# Nanobody variants against a bacterial DUF4325 domain-containing protein

The target is a DUF4325 domain-containing protein from bacteria.

Target sequence: MSKIDISKDFSEYPAGRYRVDGEYSGEVFREDLLVPNLLKSDVVEIVFDGSMGYGSSFLEEAFGGLVRLGKFTKEILHQKLSLKYKEDPYLIEEVWHYIDSAKVQA

Starting nanobody, numbered sequentially along the chain: QVQLQESGGGLVQPGGSLRLSCAASGFTFSSHWMYWVRQAPEKGLEWVSTITQDGRTTYYKDSVKGRFTVSRDNAKNTLYLQMNSLKPEDAAQYYCAKEEGFLGVEYITSESRGQGTQVTVSS

All structures and binding effects described here are computed predictions, not measurements.

## Trial 1: E106T

Carrying E106T, the modelled complex appears far less stable than the reference, meaning the best design so far, here the starting nanobody. Glu106, in the binder's CDR3 loop, lies against target Asp42 and forms a salt bridge with target Lys80. The variant cannot be placed reliably on the target, plausibly because threonine has neither the charge nor the reach for that bridge.

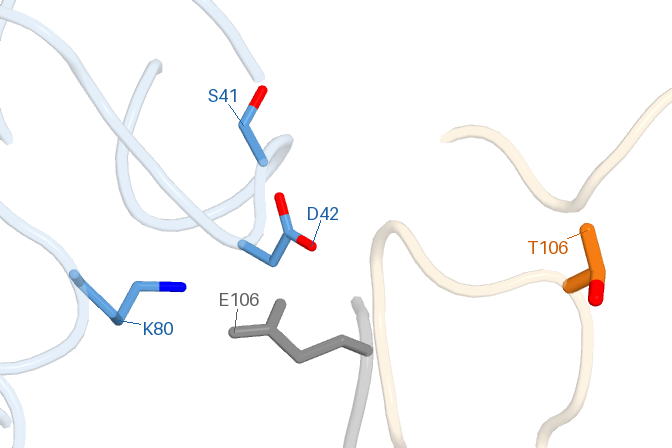
E106T overlaid on the reference pose near target Ser41, Asp42 and Lys80, with the old side chain gray, the new one orange and target residues blue. These views use one predicted model apiece and draw its polar contacts as dashes; a bond that most other predictions lack is treated as absent in the text.

## Trial 2: G101W

If the binder takes on G101W, its predicted engagement with the target is severely impaired. Gly101 in CDR3 only grazes target Lys71, and with tryptophan no dependable binding mode emerges. The loop may lack room for an indole ring, or may need the backbone freedom of glycine.

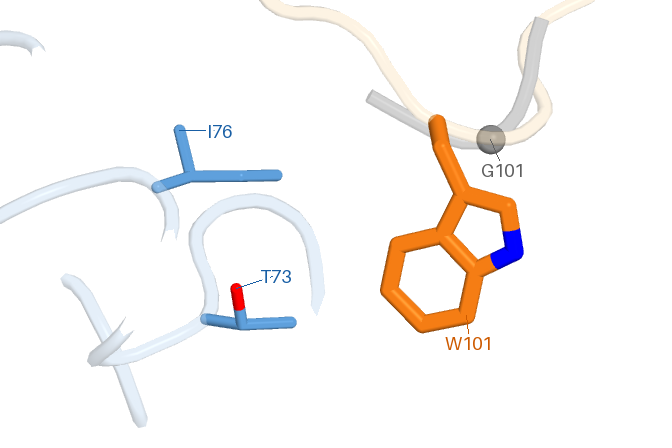
G101W with target Thr73 and Ile76.

## Trial 3: E99D

With E99D, affinity for the target is expected to fall sharply. Glu99 in CDR3 forms a salt bridge with target Lys71. Aspartate keeps the charge but is one methylene shorter, and the binder's placement becomes uncertain, suggesting that the carboxylate needs its full reach.

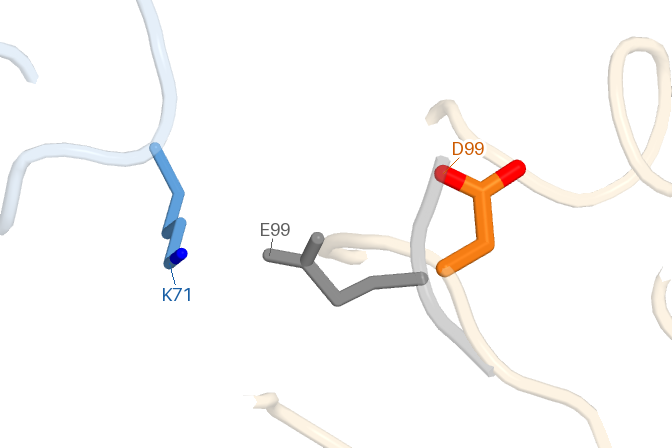
E99D overlaid on the reference pose beside target Lys71.

## Trial 4: L103Y

The complex carrying L103Y is predicted to be much less stable than the reference. Leu103 in CDR3 nestles among target Leu39, Lys71 and Phe72. The tyrosine variant has no well-defined pose, perhaps because a long, rigid ring with a polar tip fits this largely nonpolar site poorly.

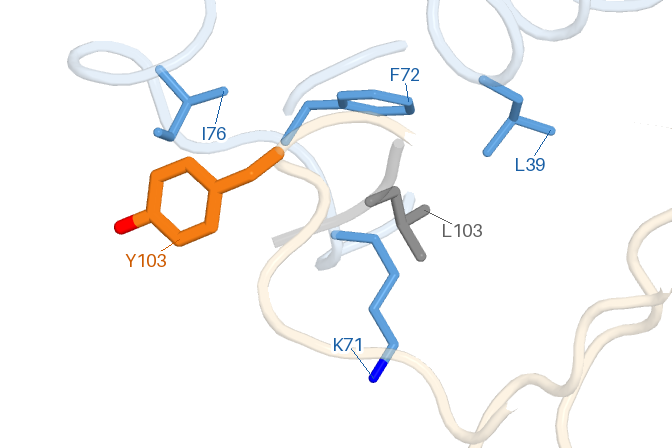
L103Y overlaid on the reference pose among target Leu39, Lys71, Phe72 and Ile76.

## Trial 5: F102V

When the binder takes on F102V, its predicted engagement is greatly enhanced, and this variant becomes the reference. Both phenylalanine and valine at this CDR3 position rest against target Ile76, so that contact alone does not explain the gain. In the new reference, neighbouring binder Leu103 also makes a backbone hydrogen bond with target Lys71. The compact, β-branched valine may let the loop settle more favorably.

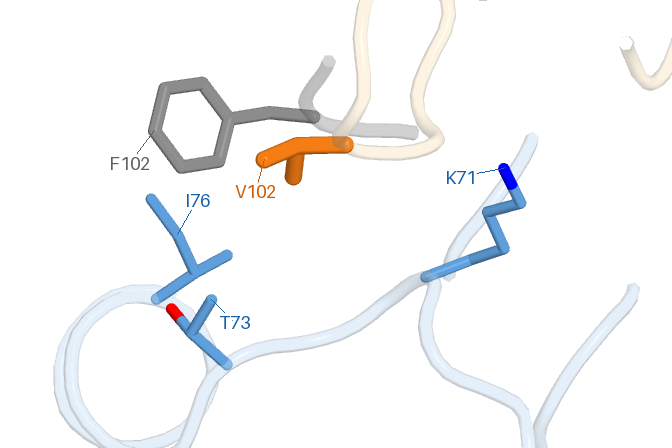
F102V with target Lys71, Thr73 and Ile76.

## Trial 6: L103V

With L103V, predicted affinity decreases steeply. Binder Leu103 combines its backbone bond to target Lys71 with packing against target Leu39, Lys71 and Phe72. Valine gives no reliable arrangement and is probably too short to span these residues. Together with the tyrosine result, this suggests a site matched to the size and shape of leucine.

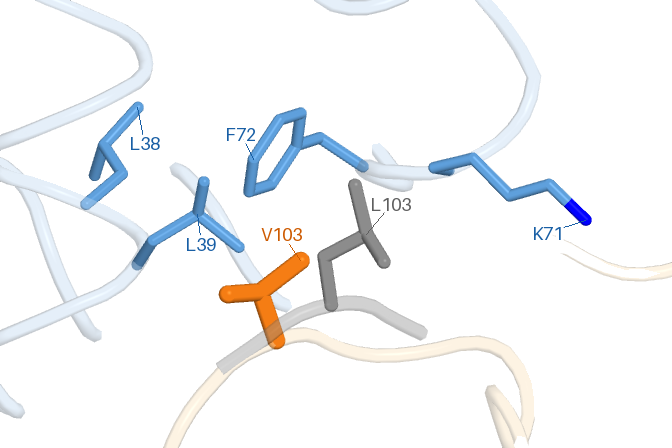
L103V overlaid on the reference pose among target Leu38, Leu39, Lys71 and Phe72.

## Trial 7: Y107Q

Carrying Y107Q, the computed complex appears far less stable than the reference. Tyr107 in CDR3 makes only glancing contact with target Ile76 and Lys80, yet the glutamine variant cannot be positioned with confidence. Such light contacts do not account for the loss, although the aromatic ring might support the loop's shape.

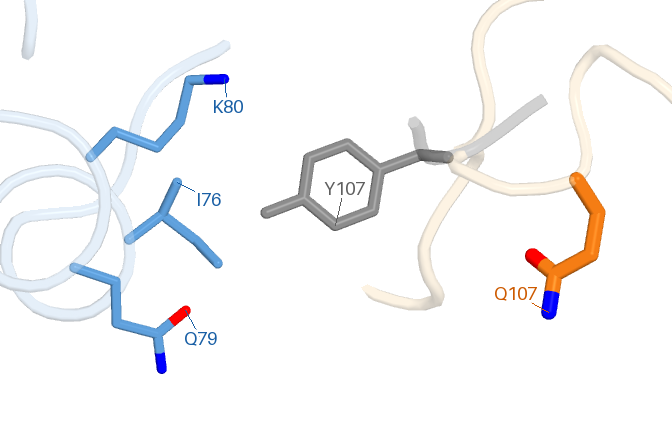
Y107Q overlaid on the reference pose near target Ile76, Gln79 and Lys80.

## Trial 8: V105W

If the binder acquires V105W, its engagement is expected to be strongly impaired. Val105 in CDR3 lies against target Lys40 while its backbone hydrogen-bonds to that of target Leu39. Tryptophan leaves the binding mode unresolved, possibly because its bulk holds the two backbones apart.

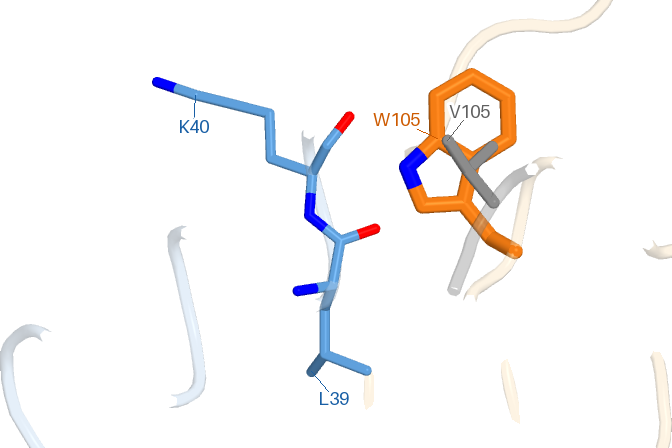
V105W with target Leu39 and Lys40.

## Trial 9: G101Q/G104L

With G101Q/G104L, affinity is predicted to drop markedly. In CDR3, Gly101 brushes target Gly70 and Lys71, and Gly104 brushes target Leu38 and Leu39. The variant has no trustworthy pose. Added side chains could crowd the target or distort the loop, but the effects of the two replacements cannot be separated.

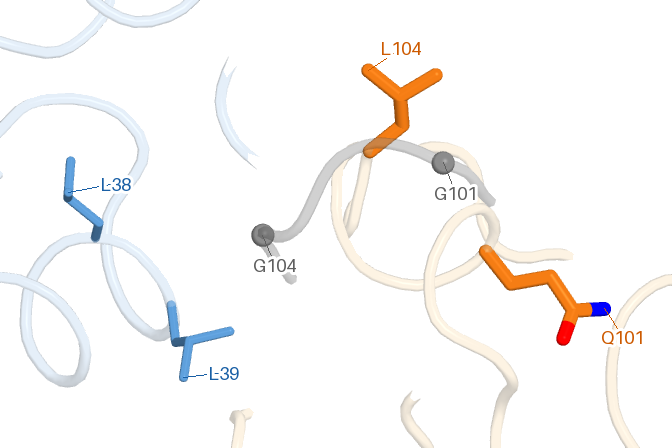
G101Q/G104L overlaid on the reference pose near target Leu38 and Leu39.

## Trial 10: W33D/Y59H

The modelled complex carrying W33D/Y59H appears much less stable than the reference. Trp33 in CDR1 leans on target Lys71. Tyr59 in CDR2 hydrogen-bonds to target Glu31 and covers a helical patch of target Glu31, Val35, Pro36 and Leu39. Both replacements shrink an aromatic packing surface, and either could explain why the variant finds no clear placement.

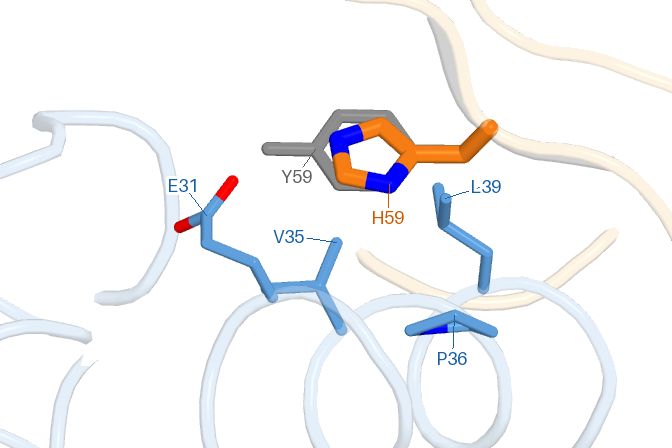
Y59H overlaid on the reference pose with target Glu31, Val35, Pro36 and Leu39.

## Trial 11: Y59K/Y107F

If the binder takes on Y59K/Y107F, its computed engagement is heavily impaired. No bound arrangement is well supported. A flexible lysine is unlikely to reproduce the flat packing of binder Tyr59, even if it could pair with target Glu31. Binder position 107 loses only a hydroxyl at the interface edge, making Y59K the likelier cause, though this trial does not isolate it.

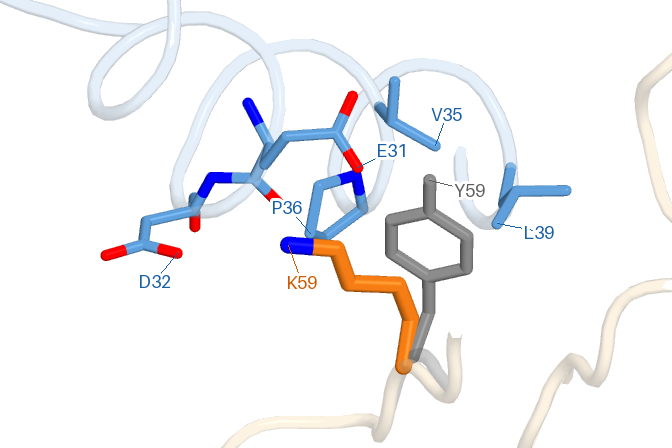
Y59K overlaid on the reference pose with target Glu31, Asp32, Val35, Pro36 and Leu39.

## Trial 12: E106L

With E106L, expected affinity decreases greatly. Leucine offers packing surface in place of binder Glu106, next to target Asp42, but cannot form the salt bridge with target Lys80. As with threonine, the pose becomes uncertain, which points to the charge as the important feature.

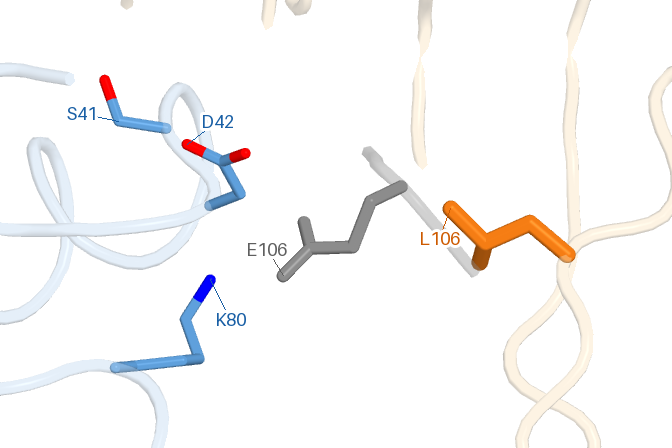
E106L overlaid on the reference pose near target Ser41, Asp42 and Lys80.

## Trial 13: T50V

Carrying T50V, the complex is predicted to be far less stable than the reference. Thr50 in CDR2 contacts target Leu39, as does the similarly sized valine, but the interface changes elsewhere. Binder Tyr59 loses its contact with target Leu39, and binder Val105 loses both its backbone bond to that residue and its packing against target Lys40. Binder Glu99 gains packing against target Lys71, evidently too little to compensate. Exchanging a hydroxyl for a methyl seems to shift how the binder sits.

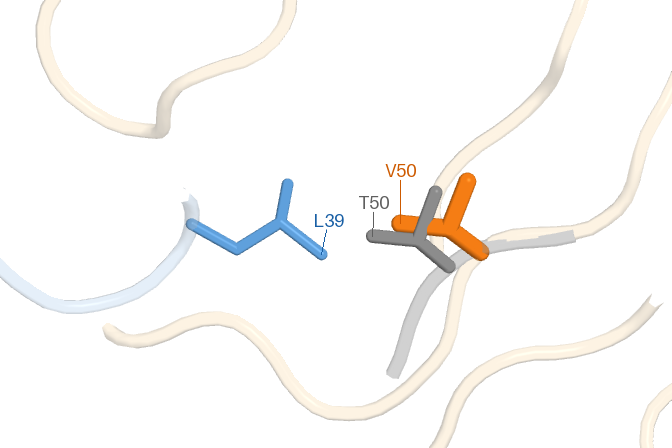
T50V with target Leu39.

## Trial 14: E99D/V102P

When the binder acquires E99D/V102P, its predicted engagement is severely impaired. The replacements affect the salt bridge from binder Glu99 to target Lys71 and the contact of binder Val102 with target Ile76, and no convincing pose results. E99D alone is already damaging in the starting nanobody, so the contribution of proline is unknown.

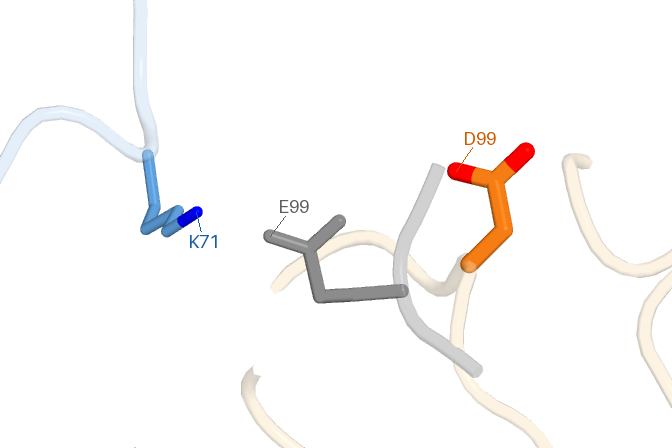
E99D from the paired variant, overlaid on the reference pose beside target Lys71.

## Trial 15: T50I

With T50I, computed affinity falls substantially. Isoleucine adds bulk where binder Thr50 meets target Leu39, and the variant cannot be reliably oriented. Valine and isoleucine both keep the β-branch but lack the hydroxyl, so that group may matter, although no hydrogen bond from it to the target is seen.

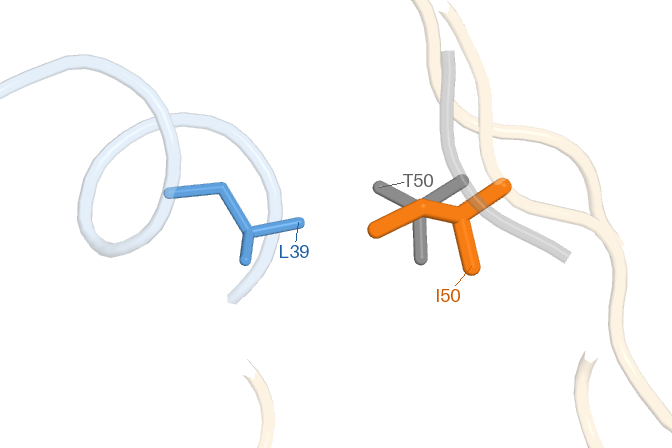
T50I with target Leu39.

## Trial 16: V105I

Carrying V105I, the modelled complex appears more stable than the reference, and the replacement is kept alongside F102V. Like valine, binder Ile105 makes the backbone hydrogen bond to target Leu39 and rests against target Lys40. The extra carbon may improve packing along the lysine's aliphatic stem without the crowding suspected for tryptophan.

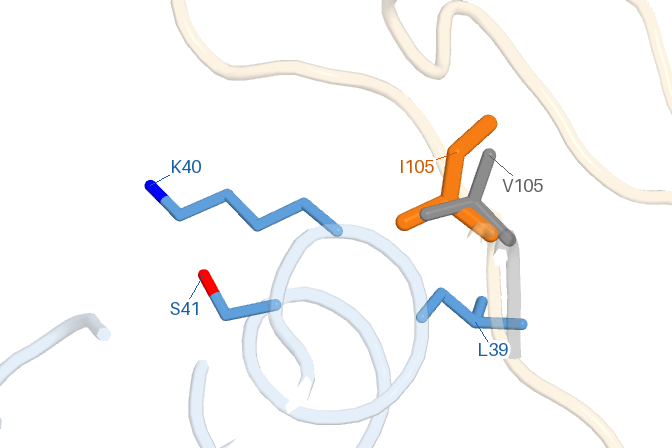
V105I with target Leu39, Lys40 and Ser41.

## Trial 17: Y107F/S110E

If the binder takes on Y107F/S110E, its predicted engagement is enhanced, and both CDR3 replacements are kept. Binder Phe107 skims target Ile76 just as tyrosine does, and neither serine nor glutamate at binder position 110 contacts the target consistently. The contacts do not explain the gain, and neither replacement can be credited alone. The result does support Y59K as the main liability in trial 11.

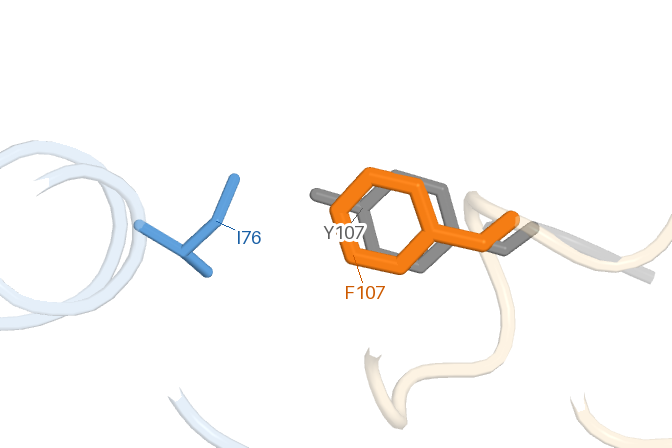
Y107F with target Ile76.

## The resulting design and what the predictions favor

The best design of the series carries F102V/V105I/Y107F/S110E. It is predicted to bind far better than the starting nanobody, and its interface is modelled with confidence.

Final sequence: QVQLQESGGGLVQPGGSLRLSCAASGFTFSSHWMYWVRQAPEKGLEWVSTITQDGRTTYYKDSVKGRFTVSRDNAKNTLYLQMNSLKPEDAAQYYCAKEEGVLGIEFITEESRGQGTQVTVSS

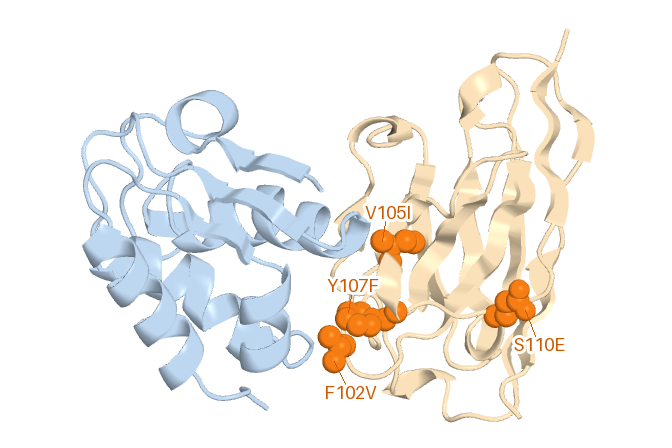
The whole final complex, with the target pale blue, the binder pale orange and the side chains that differ from the start as orange spheres.

The predictions favor a binder that covers the helical surface around target Leu39 and engages target Lys71 and Lys80. On the binder, framework Trp47 joins Thr50 and Tyr59 in covering the helix, with Tyr59 also hydrogen-bonding to target Glu31. Binder Trp33 lies against target Lys71, while glutamates at binder positions 99 and 106 supply the reach and charge to pair with target Lys71 and Lys80, respectively.

Within CDR3, the favored nonpolar side chains are aliphatic and closely sized: valine at 102 against target Ile76, leucine at 103 among target Leu39, Lys71 and Phe72, and isoleucine at 105 against target Lys40. The last two also anchor the loop through backbone hydrogen bonds. The models favor keeping glycine at binder position 101 and an aromatic ring at 107. Support for binder Trp33, Tyr59, Gly104 and Glu110 is less direct, since each is varied only in a pair.

The predictions argue against shortening the binder's acid at 99, removing the charge at 106, placing large aromatics at 101, 102, 103 or 105, shrinking Leu103, or exchanging Thr50 for a nonpolar β-branched residue.